The target is an antirestriction protein from Betaproteobacteria, of a family that helps incoming DNA escape the restriction enzymes of its bacterial host. The structures are modelled, and each verdict on binding rests on a computed estimate of the interface, not on a measurement.

Target sequence: MGEASPVPSPVHTAPGAITCSVVPGDERLKFLPRVFGRRYIQGETAVFTWMRRLCRNYKGGFWDFVDLSNGGFYLRLVRDEPLAICVSTNDYVGAMSADAASIVVSLFAINELLFDGAHELDDAYYALRDYAMQHTECREILRAID

Starting binder, a minibinder of 72 residues: KSKKEILLEQIEQLLEQAEKLSDDEFLKAALEITGKYGTDEEFDEILNAKNKKEIYDKLKEIYDKVKKELEQ

Here is the predicted structure of the unmutated complex.
Amino acid sequence: MGEASPVPSPVHTAPGAITCSVVPGDERLKFLPRVFGRRYIQGETAVFTWMRRLCRNYKGGFWDFVDLSNGGFYLRLVRDEPLAICVSTNDYVGAMSADAASIVVSLFAINELLFDGAHELDDAYYALRDYAMQHTECREILRAID
Amino acid sequence: KSKKEILLEQIEQLLEQAEKLSDDEFLKAALEITGKYGTDEEFDEILNAKNKKEIYDKLKEIYDKVKKELEQ
Repeated sequence: MGEASPVPSPVHTAPGAITCSVVPGDERLKFLPRVFGRRYIQGETAVFTWMRRLCRNYKGGFWDFVDLSNGGFYLRLVRDEPLAICVSTNDYVGAMSADAASIVVSLFAINELLFDGAHELDDAYYALRDYAMQHTECREILRAID
Repeated sequence: KSKKEILLEQIEQLLEQAEKLSDDEFLKAALEITGKYGTDEEFDEILNAKNKKEIYDKLKEIYDKVKKELEQ
């Protein structure tokens, strides 16, 4: 029945895996200015607006601020239930965790700022995209943003 | 009014309110003012300040510098 996997098995913990850390409460006030720079009010607004646009039932909530070990970041809605996400531009309709949905909306928000001229966010966009690639819901995230 | 004139007015008003505001409220206002009307360097100086007194002192420095620039 089961065949023994060779040792070493396929990489289960790839070297350089991207880790995340939640910004502690006493550091929250400086997070958005740090990651978005001078555009931080616009950046925050974009994240919340994208969540409202993509998730009809979104009614607010508490958001963690998340740093990634590769220099990326995102805002994460703290919610246990899956969210129904609808992206009209590419006809995506699906359910995903609040964490995955938060990655989706953060990518849309950063991309919006990039198109508005915030080129200093190029690295942050691709760093978050790399994190999305290792996410267990990678398939849903990539379909939603494409 | 020019961005520099607005910056001076906003800094002056914020400094007058400093004792009424909590440390967090003061920092938030300083970042908003320098983000809208200041330079990248001025914004970063406020962001990297360690406490309310440093923010206050940097805002005064910015005020004095910009006032001299406008008086030319």

The binder sits against one short stretch of the target, from Leu29 to Ile41, which mixes greasy residues (Leu29, Pro33, Ile41), an aromatic one (Tyr40) and positive charges (Lys30, Arg34, Arg38). The binder meets it with its second and third helices and the loops that follow each of them. On helix 2, Asp24 and Leu27 lie against the target's Leu29, Leu27 also reaches Lys30, and Leu31 covers Pro33. On helix 3, Phe43 rests on Pro33, Gly37, Arg38 and Tyr40, while Leu47 covers Lys30 and Pro33. Asp40 forms a salt bridge with Arg38. The binder's backbone adds hydrogen bonds to Arg38 from Gly35 and Gly38, and to Lys30 from Leu47 and Ala49. One feature looks awkward: Lys3, on helix 1, brings a positive charge close to Arg38. This design is the first reference.

Step 1 is the swap Phe43 to Asp, on helix 3. It is predicted to be severely damaging, and the reference stays as it is. Phe43 lies across Pro33, Gly37, Arg38 and Tyr40 of the target; with Asp43 the model finds no placement it can trust. A likely reason is that a small, charged side chain cannot replace a broad aromatic one over largely nonpolar neighbours, even with Arg38 close by.

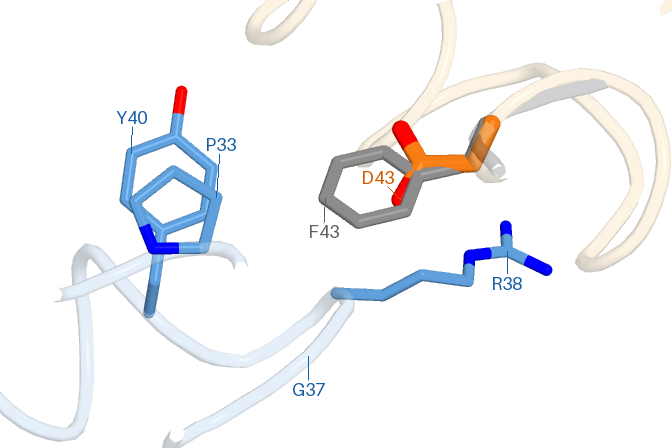
Phe43 to Asp, laid onto the earlier design's pose, with the old side chain in gray, the new one in orange and the target's Pro33, Gly37, Arg38 and Tyr40 in blue. Each close-up shows one of several predicted models, with close polar atoms joined by dashes; only those that persist from model to model count as bonds in the text.

Step 2 returns to the same position with Phe43 to Met. This swap is predicted to be damaging, though less so than Asp, and the reference is kept. Met43 still touches the target's Pro33, Arg38 and Tyr40 but loses Gly37. Methionine is greasy yet not aromatic, so it probably covers this patch less fully than the flat ring does.

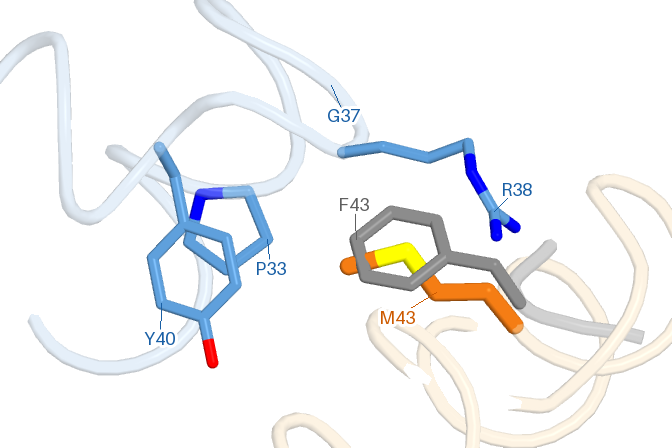
Phe43 to Met, with the target's Pro33, Gly37, Arg38 and Tyr40.

Step 3 turns to the loop between helices 2 and 3, with Gly38 to Tyr. The model expects it to be damaging, so the reference does not change. The backbone hydrogen bond from position 38 to the target's Arg38 survives. The losses are elsewhere: Leu27 no longer rests on Leu29, Ala49 drops its backbone hydrogen bond to Lys30, and Lys3 moves away from Arg38. Perhaps the bulk of tyrosine, where glycine has no side chain at all, shifts how the binder sits.

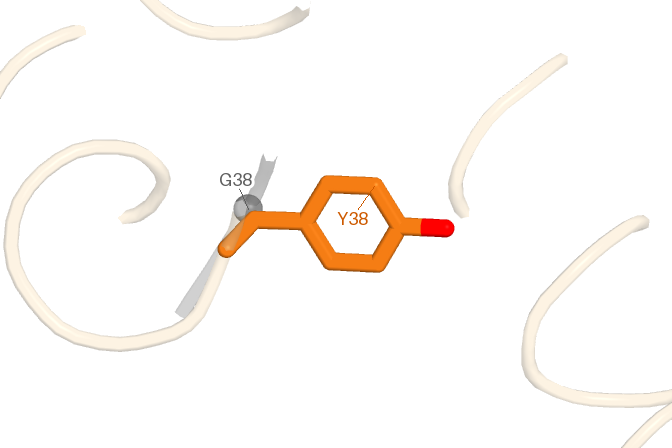
Gly38 to Tyr, where no target residue is close enough to be drawn.

Step 4 is Glu32 to Lys, on helix 2. The swap is predicted to be advantageous, and the design carrying Lys32 becomes the reference. Glu32 only grazes the target's Tyr40 and Ile41. Lys32 makes a backbone hydrogen bond to Tyr40 and lies against Ile41. The gain plausibly comes from this firmer contact, with the long carbon chain of lysine suited to a greasy neighbour such as Ile41.

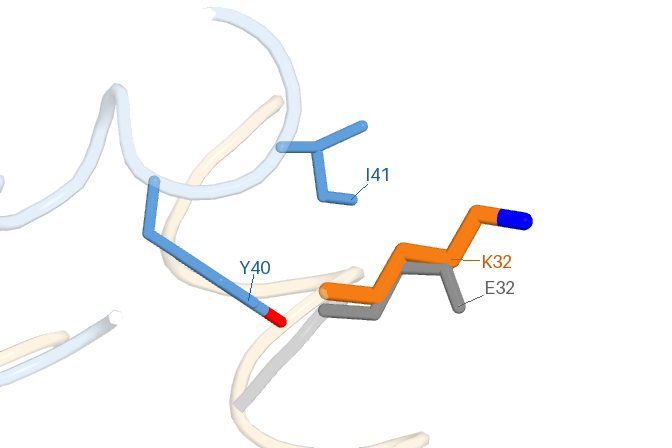
Glu32 to Lys, with the target's Tyr40 and Ile41.

Step 5 makes two swaps together, Leu27 to Asn on helix 2 and Asp40 to Tyr at helix 3. The pair is predicted to be severely damaging, and the reference with Lys32 stands. Before the change, Leu27 covers the target's Leu29 and Lys30, and Asp40 holds Arg38 through a salt bridge. Afterwards neither new residue has a reliable position. The pair gives up a greasy contact and a charge pairing at once, which may be why it fails, but nothing here shows how much each swap contributes.

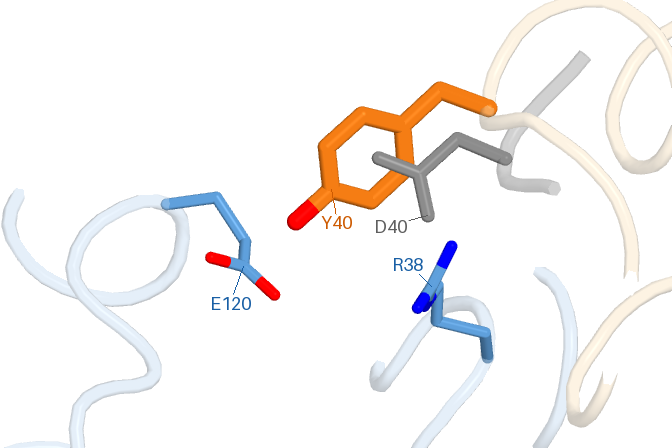
Asp40 to Tyr, with the target's Arg38 and Glu120.

Step 6 is Glu19 to Asp, on helix 1. It is predicted to be tolerated, with no real change, and the reference is not replaced. Neither residue keeps a steady contact with the target. The swap also preserves the negative charge and only shortens the side chain, so a neutral result is unsurprising.

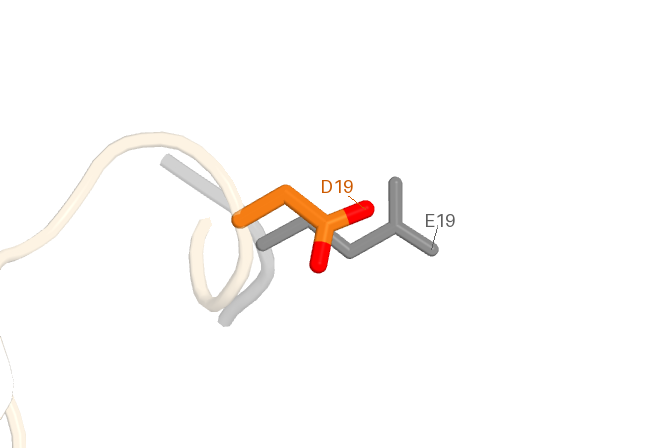
Glu19 to Asp, where no target residue is close enough to be drawn.

Step 7 is Thr39 to Tyr, in the loop just before helix 3. The prediction is severely damaging, and the reference holds. Thr39 merely brushes the target's Arg38, and Tyr39 has no steady contact of its own. Around it, the backbone hydrogen bonds from Gly35 and Gly38 to Arg38 disappear, and Lys3 is no longer near that arginine; a new contact between Leu47 and the target's Arg34 does not make up for this. The likely culprit is size, with a large ring disturbing a tight loop.

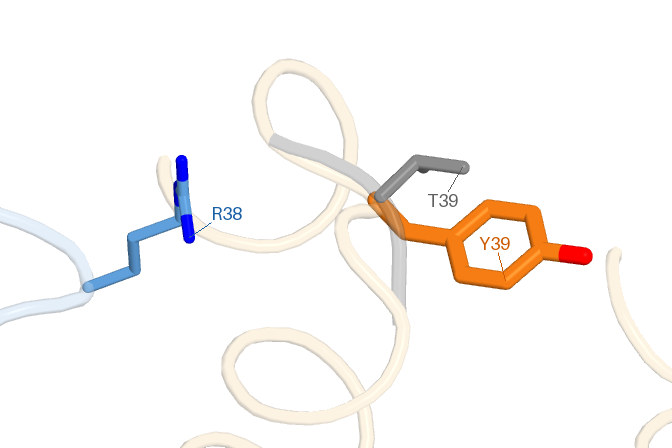
Thr39 to Tyr, with the target's Arg38.

Step 8 is Ala49 to Gly, in the loop after helix 3. It is predicted to be tolerated, leaving things about level, and the reference remains. The backbone hydrogen bond to the target's Lys30 is there before and after. Since the backbone makes that contact, losing the small methyl group of alanine probably matters little.

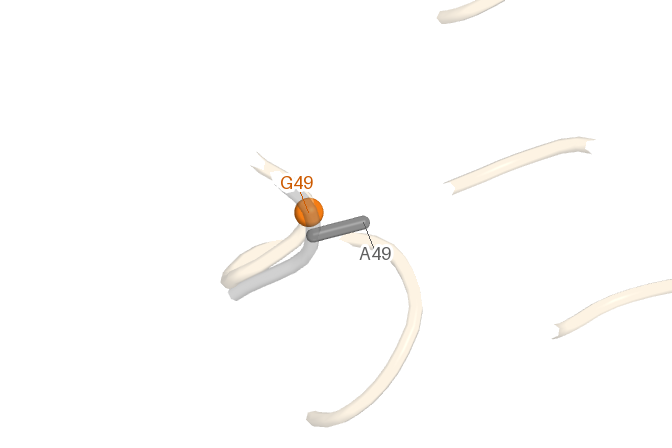
Ala49 to Gly, where no target residue is close enough to be drawn.

Step 9 is Leu47 to Trp, on helix 3. The swap is predicted to be severely damaging, and the reference is unchanged. Leu47 covers the target's Lys30 and Pro33 and gives Lys30 a backbone hydrogen bond. With Trp47 the model cannot settle the interface. Tryptophan is greasy too, so its much greater size is the more likely problem.

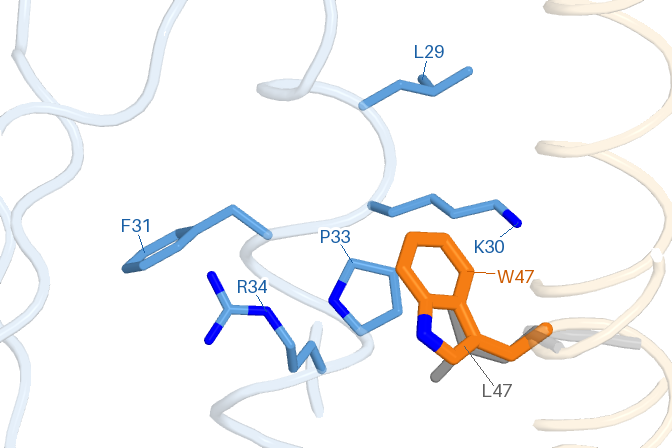
Leu47 to Trp, laid onto the earlier design's pose, with the target's Leu29, Lys30, Phe31, Pro33 and Arg34.

Step 10 combines Leu31 to Ile on helix 2 with Phe43 to Met on helix 3. Together they are predicted to be severely damaging, so the same reference goes forward. Leu31 touches the target's Pro33 and Tyr40, and Phe43 spans Pro33, Gly37, Arg38 and Tyr40; neither replacement is placed with any certainty. Met43 alone is already predicted to be damaging, on the starting design, so it may well contribute here. What Ile31 adds cannot be separated out.

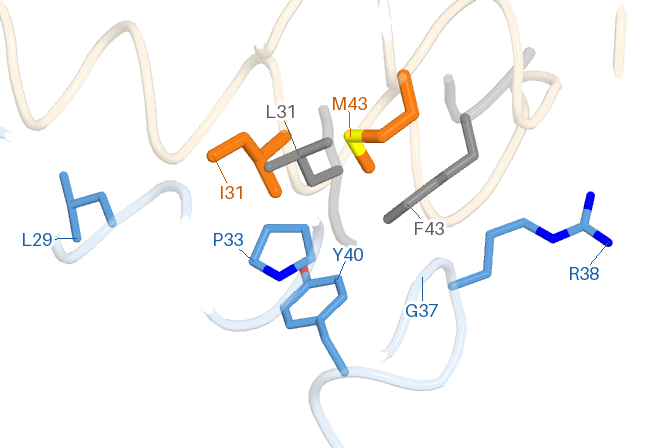
Phe43 to Met and Leu31 to Ile, with the target's Leu29, Pro33, Gly37, Arg38 and Tyr40.

Step 11 is Gly35 to Ala, near the end of helix 2. It is predicted to be advantageous, and the reference now carries Ala35 as well as Lys32. The backbone hydrogen bond to the target's Arg38 is kept, and Ala35 also rests against that arginine. One added methyl group probably supplies the extra contact without crowding the site.

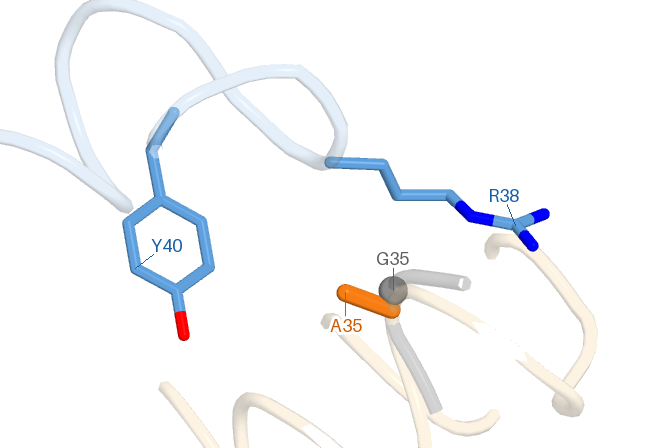
Gly35 to Ala, with the target's Arg38 and Tyr40.

Step 12 goes back to helix 3 with Leu47 to Ser. The expected effect is severely damaging, and the reference keeps its leucine. That leucine covers the target's Lys30 and Pro33 and holds Lys30 by a backbone hydrogen bond, whereas Ser47 has no dependable pose. Serine is small and polar, so it probably leaves the greasy contact with Pro33 unfilled.

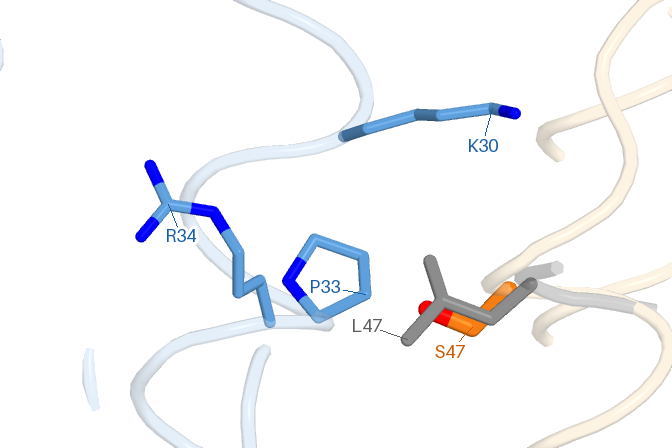
Leu47 to Ser, with the target's Lys30, Pro33 and Arg34.

Step 13 is Lys28 to Gln, on helix 2. This one is predicted to be tolerated, close to even, and the reference stays. Both Lys28 and Gln28 lie against the target's Leu29, although Leu27 loses its own touch on that residue. The charge at position 28 seems to matter little, perhaps because the contact is with an uncharged leucine.

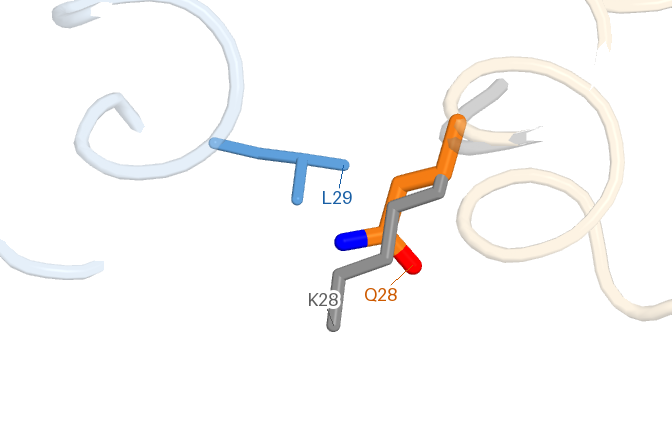
Lys28 to Gln, with the target's Leu29.

Step 14 pairs Glu19 to Asp on helix 1 with Glu42 to Asp on helix 3. The pair is predicted to be advantageous, and the reference takes on both. None of the four side chains involved has a steady contact with the target, so the contacts do not explain the gain. Asp19 alone makes no real difference on an earlier reference, which hints at Asp42 or at the combination, but Asp42 is never tried by itself.

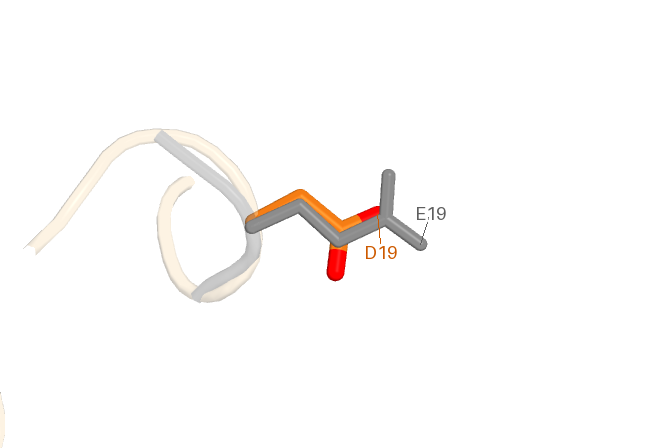
Glu19 to Asp, where no target residue is close enough to be drawn.

Step 15 is Lys36 to Glu, at the end of helix 2. It is predicted to be tolerated, with nothing clearly gained or lost, and the reference is retained. A negative charge might be expected to help near the target's Arg38, but residue 36 only skims that arginine in either form, which may be too slight a contact for charge to count.

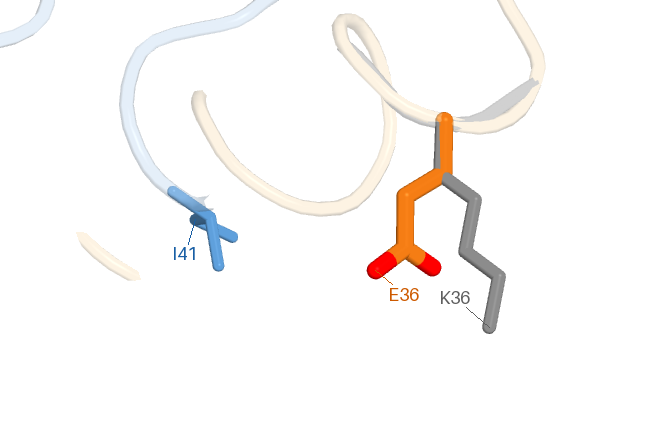
Lys36 to Glu, with the target's Ile41.

Step 16 is Leu27 to Phe, on helix 2. The swap is predicted to be damaging, and the reference keeps Leu27. The listed contacts are the same for both residues, the target's Leu29 and Lys30, so they do not account for the drop. The larger ring may simply fit less well.

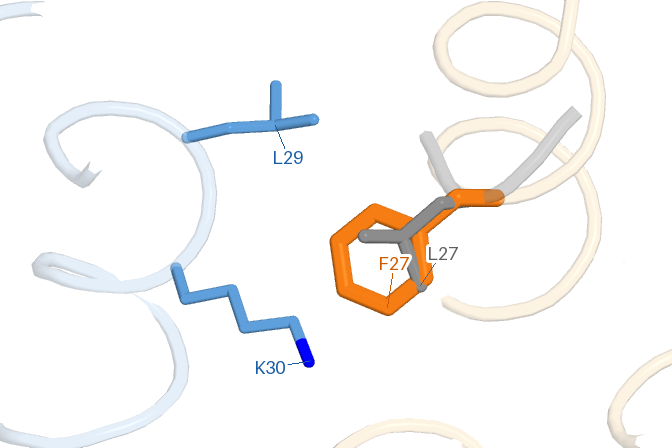
Leu27 to Phe, with the target's Leu29 and Lys30.

Step 17 is Leu31 to Val, also on helix 2. It is predicted to be damaging, and the reference stands. Val31 still covers the target's Pro33 and even touches Tyr40, but the neighbouring Lys32 loses its backbone hydrogen bond to Tyr40. The shorter side chain may let the helix settle differently, at the cost of that bond.

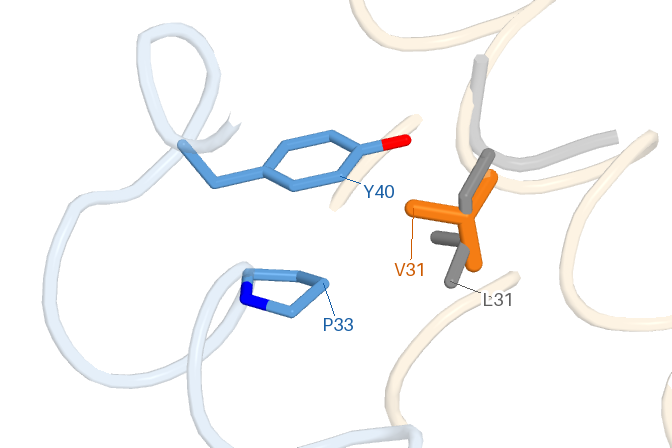
Leu31 to Val, with the target's Pro33 and Tyr40.

The best design overall is therefore the reference from step 14, which differs from the start by Asp19, Lys32, Ala35 and Asp42. It is predicted to be a far stronger binder than the starting design, with an interface the model places confidently.

Final binder: KSKKEILLEQIEQLLEQADKLSDDEFLKAALKITAKYGTDEDFDEILNAKNKKEIYDKLKEIYDKVKKELEQ

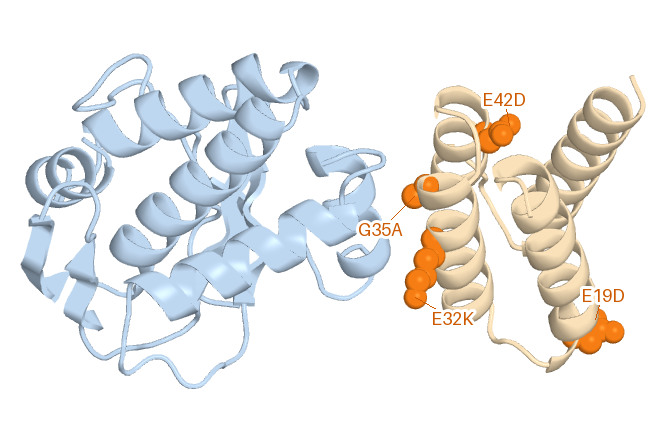
The whole final complex, with the target in pale blue, the binder in pale orange and the side chains that differ from the start as orange spheres.

For this target, the predictions favor a greasy core of well-fitted side chains. Position 43 wants the aromatic ring of phenylalanine over Pro33, Gly37, Arg38 and Tyr40; methionine is weaker and aspartate far worse. Position 47 wants leucine against Lys30 and Pro33, since both the bulky tryptophan and the small, polar serine fail badly. Leucine is also the best choice tried at 27 and 31, where phenylalanine and valine, respectively, lose ground.

Around that core, lysine at 32 suits Tyr40 and Ile41, and alanine at 35 suits Arg38. Asp40 is worth keeping for its salt bridge with Arg38, though its replacement is only tested alongside a change at 27. The loop between helices 2 and 3 is best kept slim, as tyrosine is harmful at both 38 and 39. Positions 28, 36 and 49 look forgiving of the single swaps tried there. The aspartates at 19 and 42 are favored as a pair, for reasons the contacts leave open.